# Fitting a nanobody to an archaeal DUF4382 protein

The surface this nanobody covers has three parts: a helix bearing aromatic side chains, a following loop with prolines and arginines, and a neighboring hydrophobic patch. It belongs to the target, a DUF4382 domain-containing protein from Candidatus Bathyarchaeota archaeon. All structures and binding effects described here are computed rather than measured.

Target sequence: MRRWIKLIGRGGTTLIAVGCAPLLVLLSPPAHEFYEVASIPIMGRTWMSPYSRSLTPQEELSVSIITNGTIRVYLLEVSVFDIYEWIISMEPAVDPREIRQEEYLLEYLEENSHVKVAEKISVNGEITLEYVPTKITNITLILHNPNLDPIEFRIKGSISRTIAPKSRIIPVSQIVIPLGLTLTAPWIIVSLQNQKRKRQV

Starting nanobody: DVQLQESGGGLVQAGGSLRLSCAASGSLGNFLYTGWWRQAPGKEREFVARILFQRNIYLADSVKGRFTISIDSAENTLALQMNRLKPEDTAVYYCFADRFLEYWGQGTQVTVSS

Backbone model:
Amino acid sequence: MRRWIKLIGRGGTTLIAVGCAPLLVLLSPPAHEFYEVASIPIMGRTWMSPYSRSLTPQEELSVSIITNGTIRVYLLEVSVFDIYEWIISMEPAVDPREIRQEEYLLEYLEENSHVKVAEKISVNGEITLEYVPTKITNITLILHNPNLDPIEFRIKGSISRTIAPKSRIIPVSQIVIPLGLTLTAPWIIVSLQNQKRKRQV
Amino acid sequence: DVQLQESGGGLVQAGGSLRLSCAASGSLGNFLYTGWWRQAPGKEREFVARILFQRNIYLADSVKGRFTISIDSAENTLALQMNRLKPEDTAVYYCFADRFLEYWGQGTQVTVSS
């Protein structure tokens, strides 16, 4: 057997292994992170943020909100800290009892409308929001009670996370594996032919 | 239902120091807005100091340079270090924390004698 056929074939088996190993990651089920907020009142004419987190493009947020009345729900591409810092920039000593008045939220949204990625109205029931960022993004869920009476809510949420993006793994594997097979094939063919000759003698 | 409990108040002479602590039943790291307010007899409640998520500290002008606010992660307490105390600092000091609801402690008395 010519030495370079064996050396090229060993290189091919390495490429097959390198191409196949990341594909095993894609066979793993997505990891899930669960989040729940117990039933809490939202006072009339106020807002609150029950959830704020940084997400990557490999993460999908799914949130289900159950209410006993009409609320407005916003999903914003900012950290909740940025909203509080904006409020504090106007009133550095704001009373904690007043920071959640709807006027602060509505003025924030008017001046920063570009951060709003979703808005829904829940009417005495359940709504679902789903979101996947295109880049690493801070997101904040906002609940707004525009009514005079308190409204109760409950949240169930999950983040579905993949370990690596399919869009990068699959194209590379589609090139590397066939290349490895092509480089390995002559070595395998010659080896099988040598074994066949030994048996016939 | 978070519970807040203040401690460390008492009687001190002018120029002295006190350290107030506020113990929380939940992790203080989960709150967005924490701090201290105070109320002197016959007066409205007045802002003292606050921390926004352990990162943005603000103190009232009347206490700047004399008071320091901090969170002790090991003890899970919000602390107010009060130095160079004056008689006008005499008040009941309340800690607060805010996440879904605002929570207040019962208050601790600080009395500064001349």

Numbering is sequential along each chain and follows no antibody scheme. The binder engages through its three variable loops, CDR1 to CDR3, and several framework residues. Each step alters the running best, initially the starting nanobody, and substitutions carry forward only where stated.

## CDR2 and CDR1 along the target helix

Step 1 changes phenylalanine 53 to tyrosine and glutamine 54 to serine in CDR2. The phenylalanine rests against target Phe81, while the glutamine has no lasting partner. Modeling suggests that the binder gains considerable affinity, and both substitutions carry forward.

Binder Tyr53 stays on target Phe81, and binder Ser54 hydrogen bonds to target Glu85. Among other adjustments, binder Arg50 gains a hydrogen bond to the backbone of target Val94, while binder Leu52 and Asp98 let go of target Tyr84. The new bonds plausibly help, but neither substitution can be credited alone.

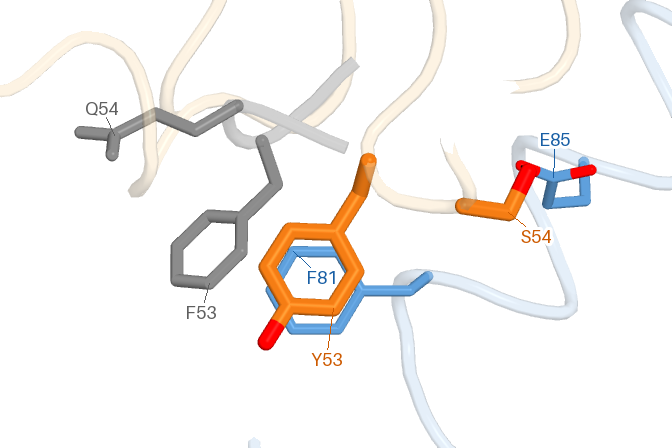
Phenylalanine 53 to tyrosine and glutamine 54 to serine, with old side chains gray, new ones orange, and target Phe81 and Glu85 blue. Throughout, dashed lines are the polar contacts of just the one model drawn; the discussion ignores those that don't recur across predictions.

Step 2 changes tyrosine 33 to phenylalanine in CDR1 and arginine 50 to phenylalanine in CDR2. The tyrosine contacts target Tyr84, Ile88, Pro96 and Ile99; the arginine touches target Ile88 and hydrogen bonds to the target backbone at Pro92 and Val94. The predicted outcome is a large loss of affinity.

The binder shifts, with both new rings on target Pro96 and binder Phe50 also on target Ile88. A phenyl ring cannot replace arginine's hydrogen bonds, which may account for some of the loss.

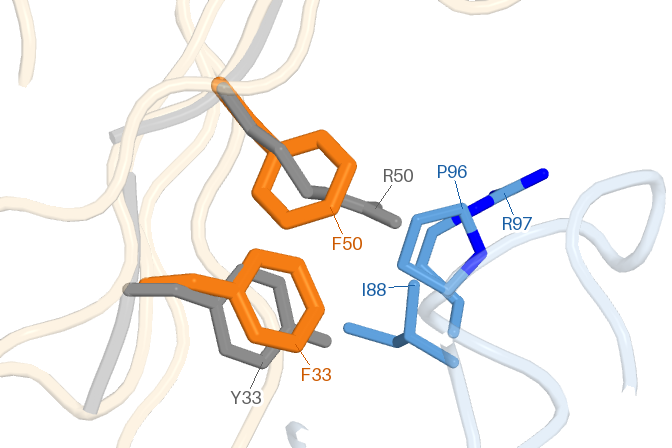
Arginine 50 and tyrosine 33 to phenylalanine near target Ile88, Pro96 and Arg97, with the old binder overlaid on the new pose.

Step 3 changes leucine 52 to aspartate in CDR2 and leucine 101 to methionine in CDR3. The first leucine lies against target Glu85 and Ile88; the second only grazes target Arg100. The model suggests that the pair greatly loosens binding. No reliable placement emerges, though repulsion between the aspartate and target Glu85 is one possible cause.

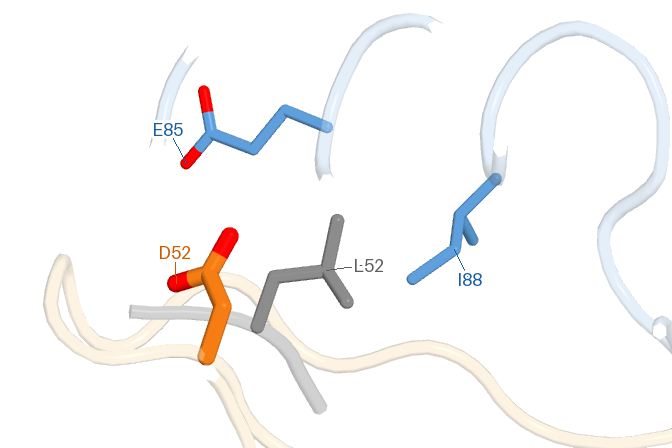
Leucine 52 to aspartate beside target Glu85 and Ile88.

Step 4 changes asparagine 56 to threonine and tyrosine 58 to histidine in CDR2. The asparagine hydrogen bonds to target Glu85, and the tyrosine covers target Ile88, Ser89 and Pro92. This binder is predicted to bind about as strongly as the running best, which stays. The threonine finds no stable partner and the histidine touches only target Pro92, so the lost contacts appear dispensable in this combination.

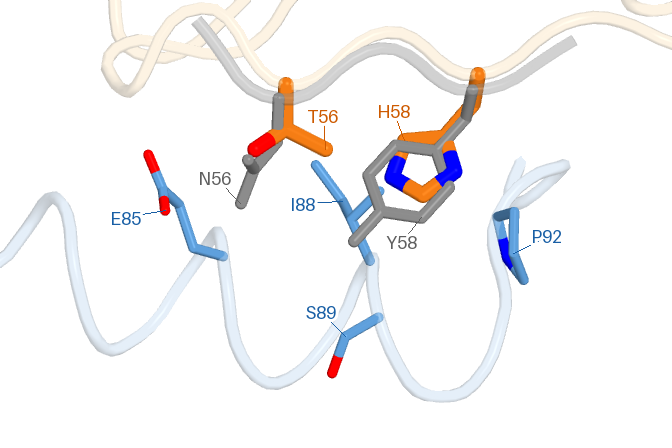
Tyrosine 58 to histidine and asparagine 56 to threonine, with target Glu85, Ile88, Ser89 and Pro92.

Step 5 changes tyrosine 33 to glutamine, replacing the ring that sits among target Tyr84, Ile88, Pro96 and Ile99. The computed verdict is an improved binder, and it becomes the running best. Binder Gln33 only brushes those same residues, so the contacts do not explain the gain.

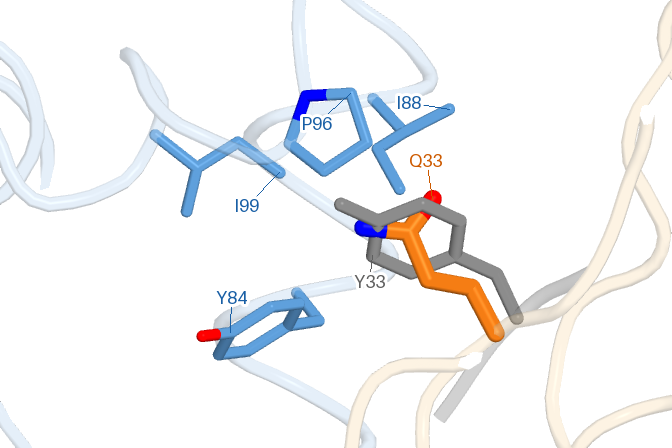
Tyrosine 33 to glutamine among target Tyr84, Ile88, Pro96 and Ile99.

## CDR3 and CDR2 against the target loop

Step 6 changes aspartate 98 to tyrosine in CDR3, where the aspartate forms a salt bridge with target Arg100. Modeling suggests a steep fall in affinity. The tyrosine hydrogen bonds to target Tyr84 and lies against both it and target Ile99, but the salt bridge is gone. Charge pairing seems to be worth more here than added packing.

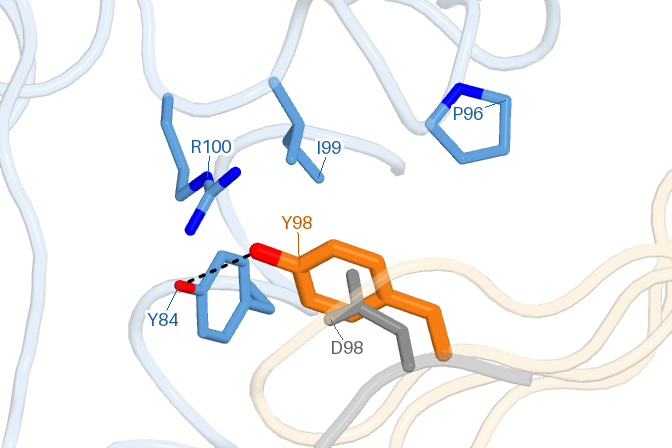
Aspartate 98 to tyrosine, with target Tyr84, Pro96, Ile99 and Arg100.

Step 7 changes arginine 50 to tryptophan and, in CDR3, arginine 99 to tryptophan. Binder Arg50 rests on target Ile88 and Val94 and bonds to the loop's backbone, whereas binder Arg99 hardly reaches target Arg100. The prediction is a large loss of affinity. The model cannot place this variant reliably; bulky rings and lost backbone bonds could both contribute.

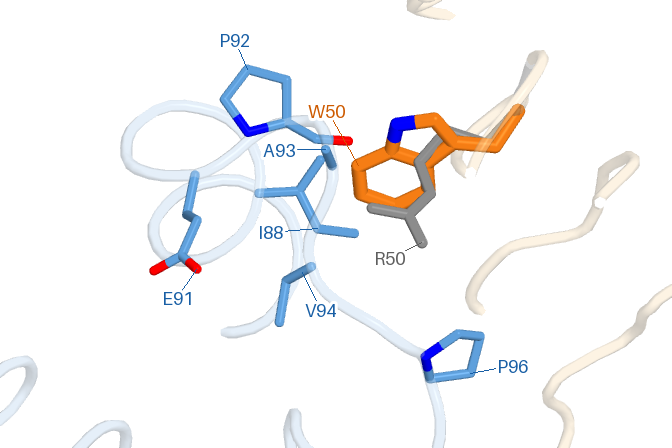
Arginine 50 to tryptophan, overlaid on the earlier pose, with target Ile88, Glu91, Pro92, Ala93, Val94 and Pro96.

## CDR2 from target Phe81 to Val94

Step 8 changes tyrosine 53 to leucine at the contact with target Phe81. The modeled complex suggests that this loosens binding. Leucine still reaches the same partner, which hints that a flat aromatic ring suits it better than a branched aliphatic chain.

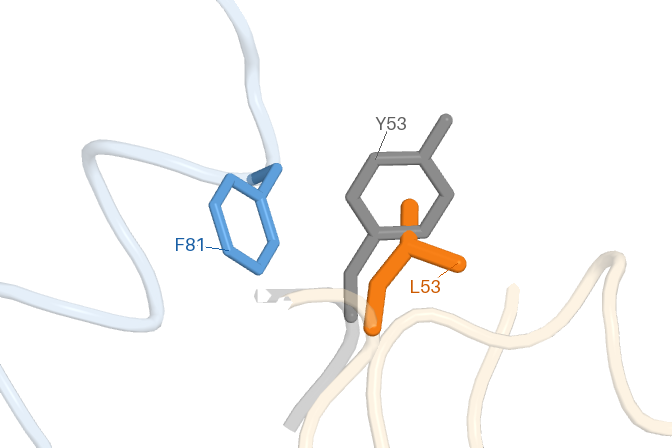
Tyrosine 53 to leucine beside target Phe81.

Step 9 changes arginine 50 to phenylalanine alone, at the hydrogen bonds to target Pro92 and Val94. This binder is expected to bind far more weakly than the running best, and its position on the target is uncertain. The substitution is therefore damaging by itself in the model, probably because arginine donates hydrogen bonds to backbone carbonyls and phenylalanine cannot.

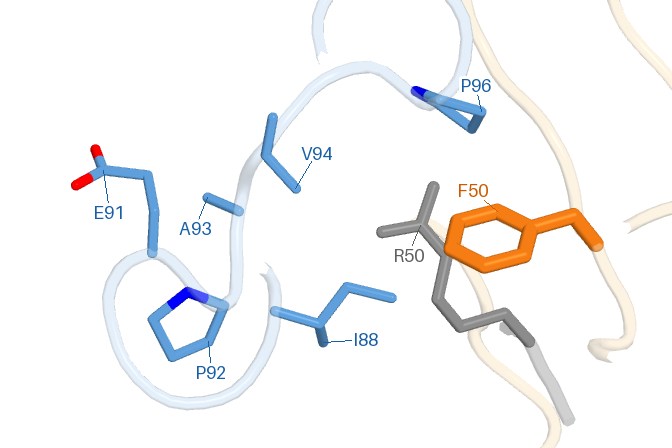
Arginine 50 to phenylalanine, with target Ile88, Glu91, Pro92, Ala93, Val94 and Pro96.

Step 10 changes arginine 50 to valine and tyrosine 58 to lysine. Both original residues contact target Ile88 and Pro92, where helix gives way to loop. The computed verdict is a severely impaired binder. There is no trustworthy complex to inspect, but valine cannot make arginine's bonds, and lysine lacks tyrosine's broad packing face.

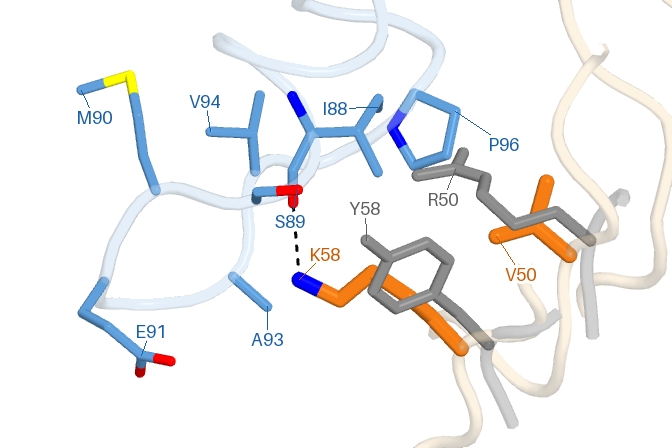
Tyrosine 58 to lysine and arginine 50 to valine, with target residues including Ile88, Ser89, Val94 and Pro96.

Step 11 changes tyrosine 53 to glutamate and tyrosine 58 to alanine. One ring meets target Phe81, the other target Ile88, Ser89 and Pro92. Modeling suggests that the binder loses much of its affinity. The glutamate still touches target Phe81, but the alanine makes no lasting contact, and binder Ser54 loses its bond to target Glu85. Removing either ring could be responsible.

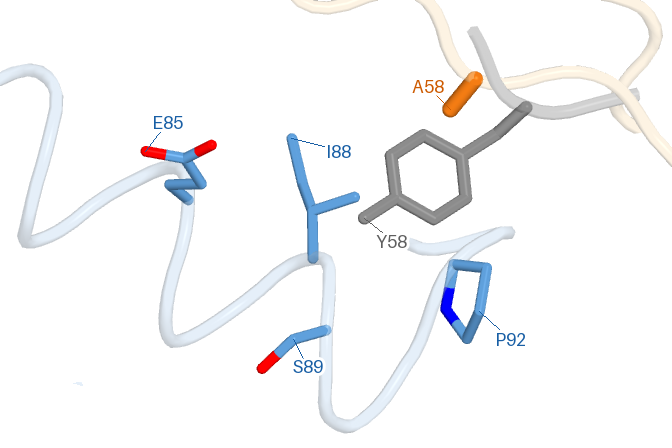
Tyrosine 58 to alanine, with target Glu85, Ile88, Ser89 and Pro92.

Step 12 changes serine 54 to asparagine, where the serine hydrogen bonds to target Glu85. The predicted outcome is a loss of affinity. Asparagine bonds to the same partner, so the contacts leave this unexplained; the smaller hydroxyl may simply fit more easily.

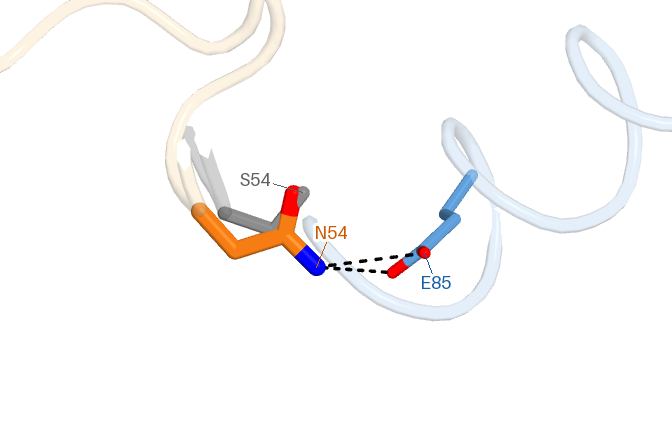
Serine 54 to asparagine beside target Glu85.

Step 13 changes arginine 50 to glycine and leucine 52 to glycine. The arginine holds the target loop's backbone, and the leucine leans on target Glu85 and Ile88. The model suggests much looser binding and settles on no dependable arrangement. Glycine offers no side chain and adds flexibility, and either effect could undermine CDR2.

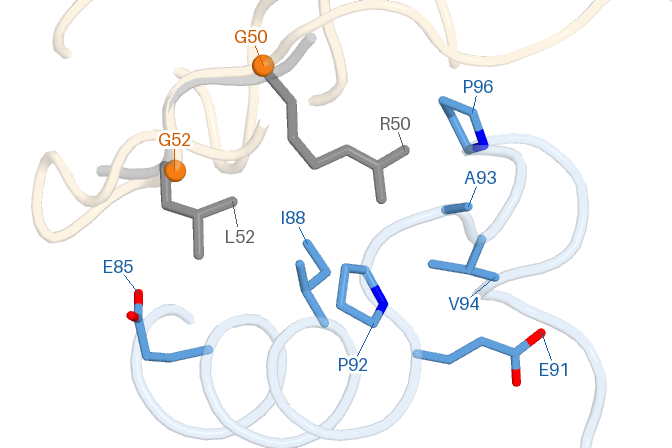
Arginine 50 and leucine 52 to glycine, overlaid on the earlier pose, with target residues including Glu85, Ile88, Pro92 and Val94.

## CDR1 and CDR3 at the aromatic face and hydrophobic patch

Step 14 changes leucine 32 to alanine in CDR1 and arginine 99 to glycine in CDR3. The leucine contacts target Val80, Phe81 and Tyr84, while the arginine skims target Arg100. This binder is predicted to bind more strongly than the running best, and both substitutions carry forward.

Binder Ala32 retains target Phe81 and Tyr84, and the backbone of binder Gly99 hydrogen bonds to target Tyr84 and Arg100. Binder Phe100 gains target Val37 and Ile40, and binder Gln33 settles on target Ile88. Removing a positive charge near an arginine may let CDR3 sit closer, although the two substitutions are not tested separately.

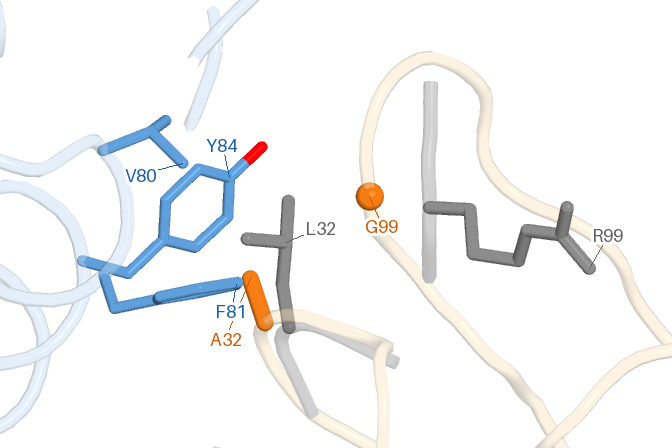
Leucine 32 to alanine and arginine 99 to glycine, with target Val80, Phe81 and Tyr84.

Step 15 changes phenylalanine 31 to methionine in CDR1 and phenylalanine 100 to leucine in CDR3. The first ring scarcely meets target Phe81; the second spans target Val37, Ile40, Met48, Ser49 and Pro50. The computed verdict is a roughly equivalent binder, so the running best stays.

The methionine remains peripheral, and the leucine keeps target Met48, Pro50 and a backbone bond to target Arg100. Binder Gly99 loses its bond to target Tyr84. Partial hydrophobic coverage of the patch may be enough.

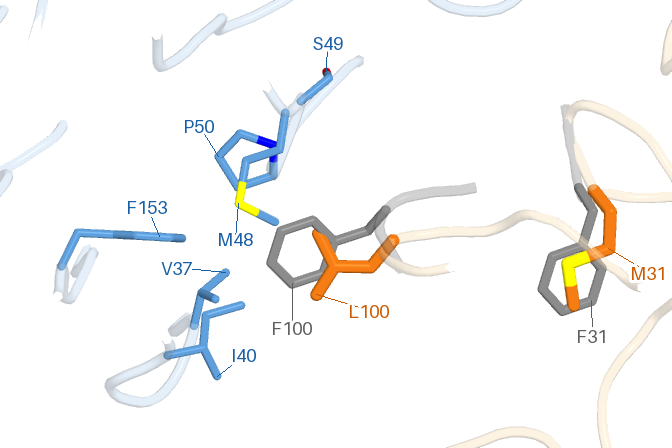
Phenylalanine 100 to leucine and phenylalanine 31 to methionine, with target Val37, Ile40, Met48, Ser49, Pro50 and Phe153.

## Around target Ile88, Arg97 and Arg100

Step 16 changes leucine 52 to phenylalanine and, in CDR3, glutamate 102 to aspartate. The leucine touches target Glu85 and Ile88; the glutamate lies along target Arg97 and hydrogen bonds to its backbone. Modeling suggests a sharp drop in affinity, with no credible placement. The ring may crowd the helix, or the shorter acid may fall short of the loop.

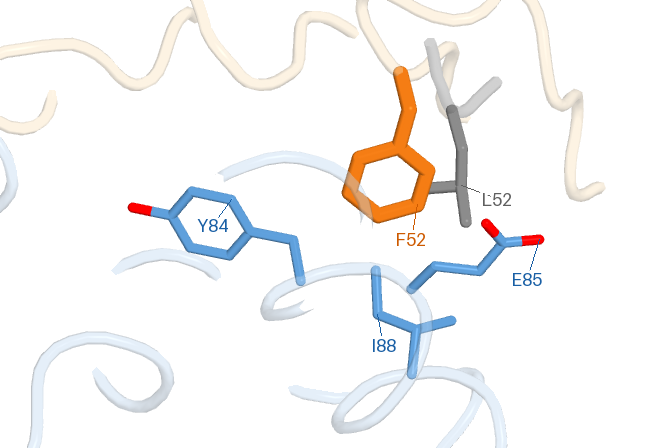
Leucine 52 to phenylalanine beside target Tyr84, Glu85 and Ile88.

Step 17 changes aspartate 98 to arginine at the salt bridge with target Arg100. The predicted outcome is a large loss of affinity. The arginine hydrogen bonds to target Tyr84 and the backbone of target Pro96 and adds packing, but it puts positive charge beside target Arg100, and binder Gly99 loses its backbone bonds. As with tyrosine, extra contacts apparently cannot replace the negative charge.

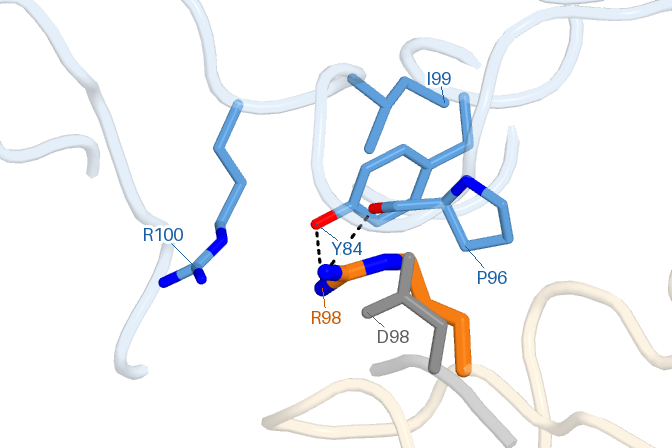
Aspartate 98 to arginine, with target Tyr84, Pro96, Ile99 and Arg100.

Step 18 changes tyrosine 58 to alanine alone, where the ring covers target Ile88, Ser89 and Pro92. The modeled complex suggests that this greatly loosens binding. Alanine holds none of those contacts; binder Asn56 also loses its bond to target Glu85, and binder Arg50 its packing against target Val94. This substitution could by itself account for step 11. Since histidine is tolerated in step 4, a ring reaching target Pro92 may be what matters.

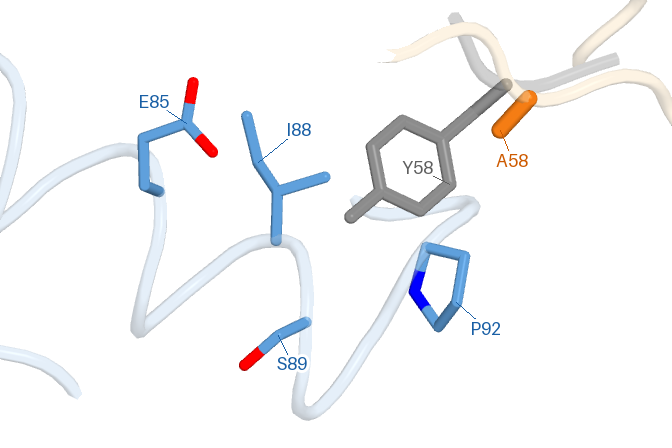
Tyrosine 58 to alanine beside target Glu85, Ile88, Ser89 and Pro92.

## The interface as a whole

The overall best design comes from step 14 and carries Ala32, Gln33, Tyr53, Ser54 and Gly99. It is predicted to bind far better than the starting nanobody, through a confidently modeled interface.

Final sequence: DVQLQESGGGLVQAGGSLRLSCAASGSLGNFAQTGWWRQAPGKEREFVARILYSRNIYLADSVKGRFTISIDSAENTLALQMNRLKPEDTAVYYCFADGFLEYWGQGTQVTVSS

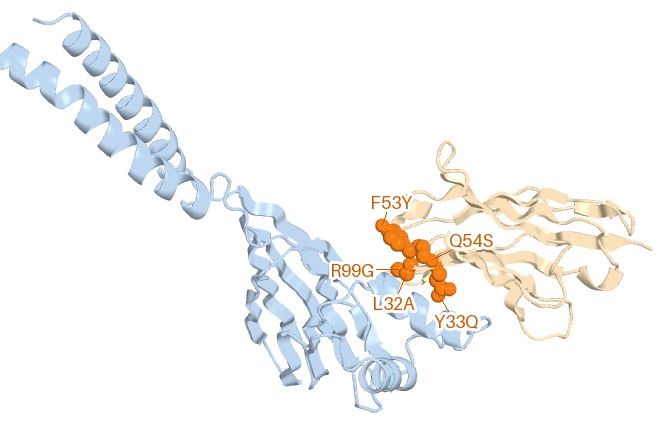
The final complex, with the target pale blue, the binder pale orange, and side chains that differ from the start as orange spheres.

The predictions favor a binder anchored on the target loop. Binder Arg50 donates hydrogen bonds to the backbone of target Pro92 and Val94, and binder Asp98 supplies a negative charge for target Arg100. Along the helix, they favor a ring at binder position 58 reaching target Pro92, an aromatic at 53 against target Phe81, and a small hydrogen bond donor at 54 for target Glu85. Binder Leu52 also seems worth keeping, though it is only ever changed alongside another residue.

Elsewhere on the binder, the models prefer glutamine to tyrosine at 33, favor small residues at 32 and 99 together, and appear to accept phenylalanine or leucine at 100. They argue against replacing binder Arg50 with a nonpolar residue, removing the rings at 53 and 58, or trading the salt bridge at 98 for a larger side chain, even one that touches more of the target.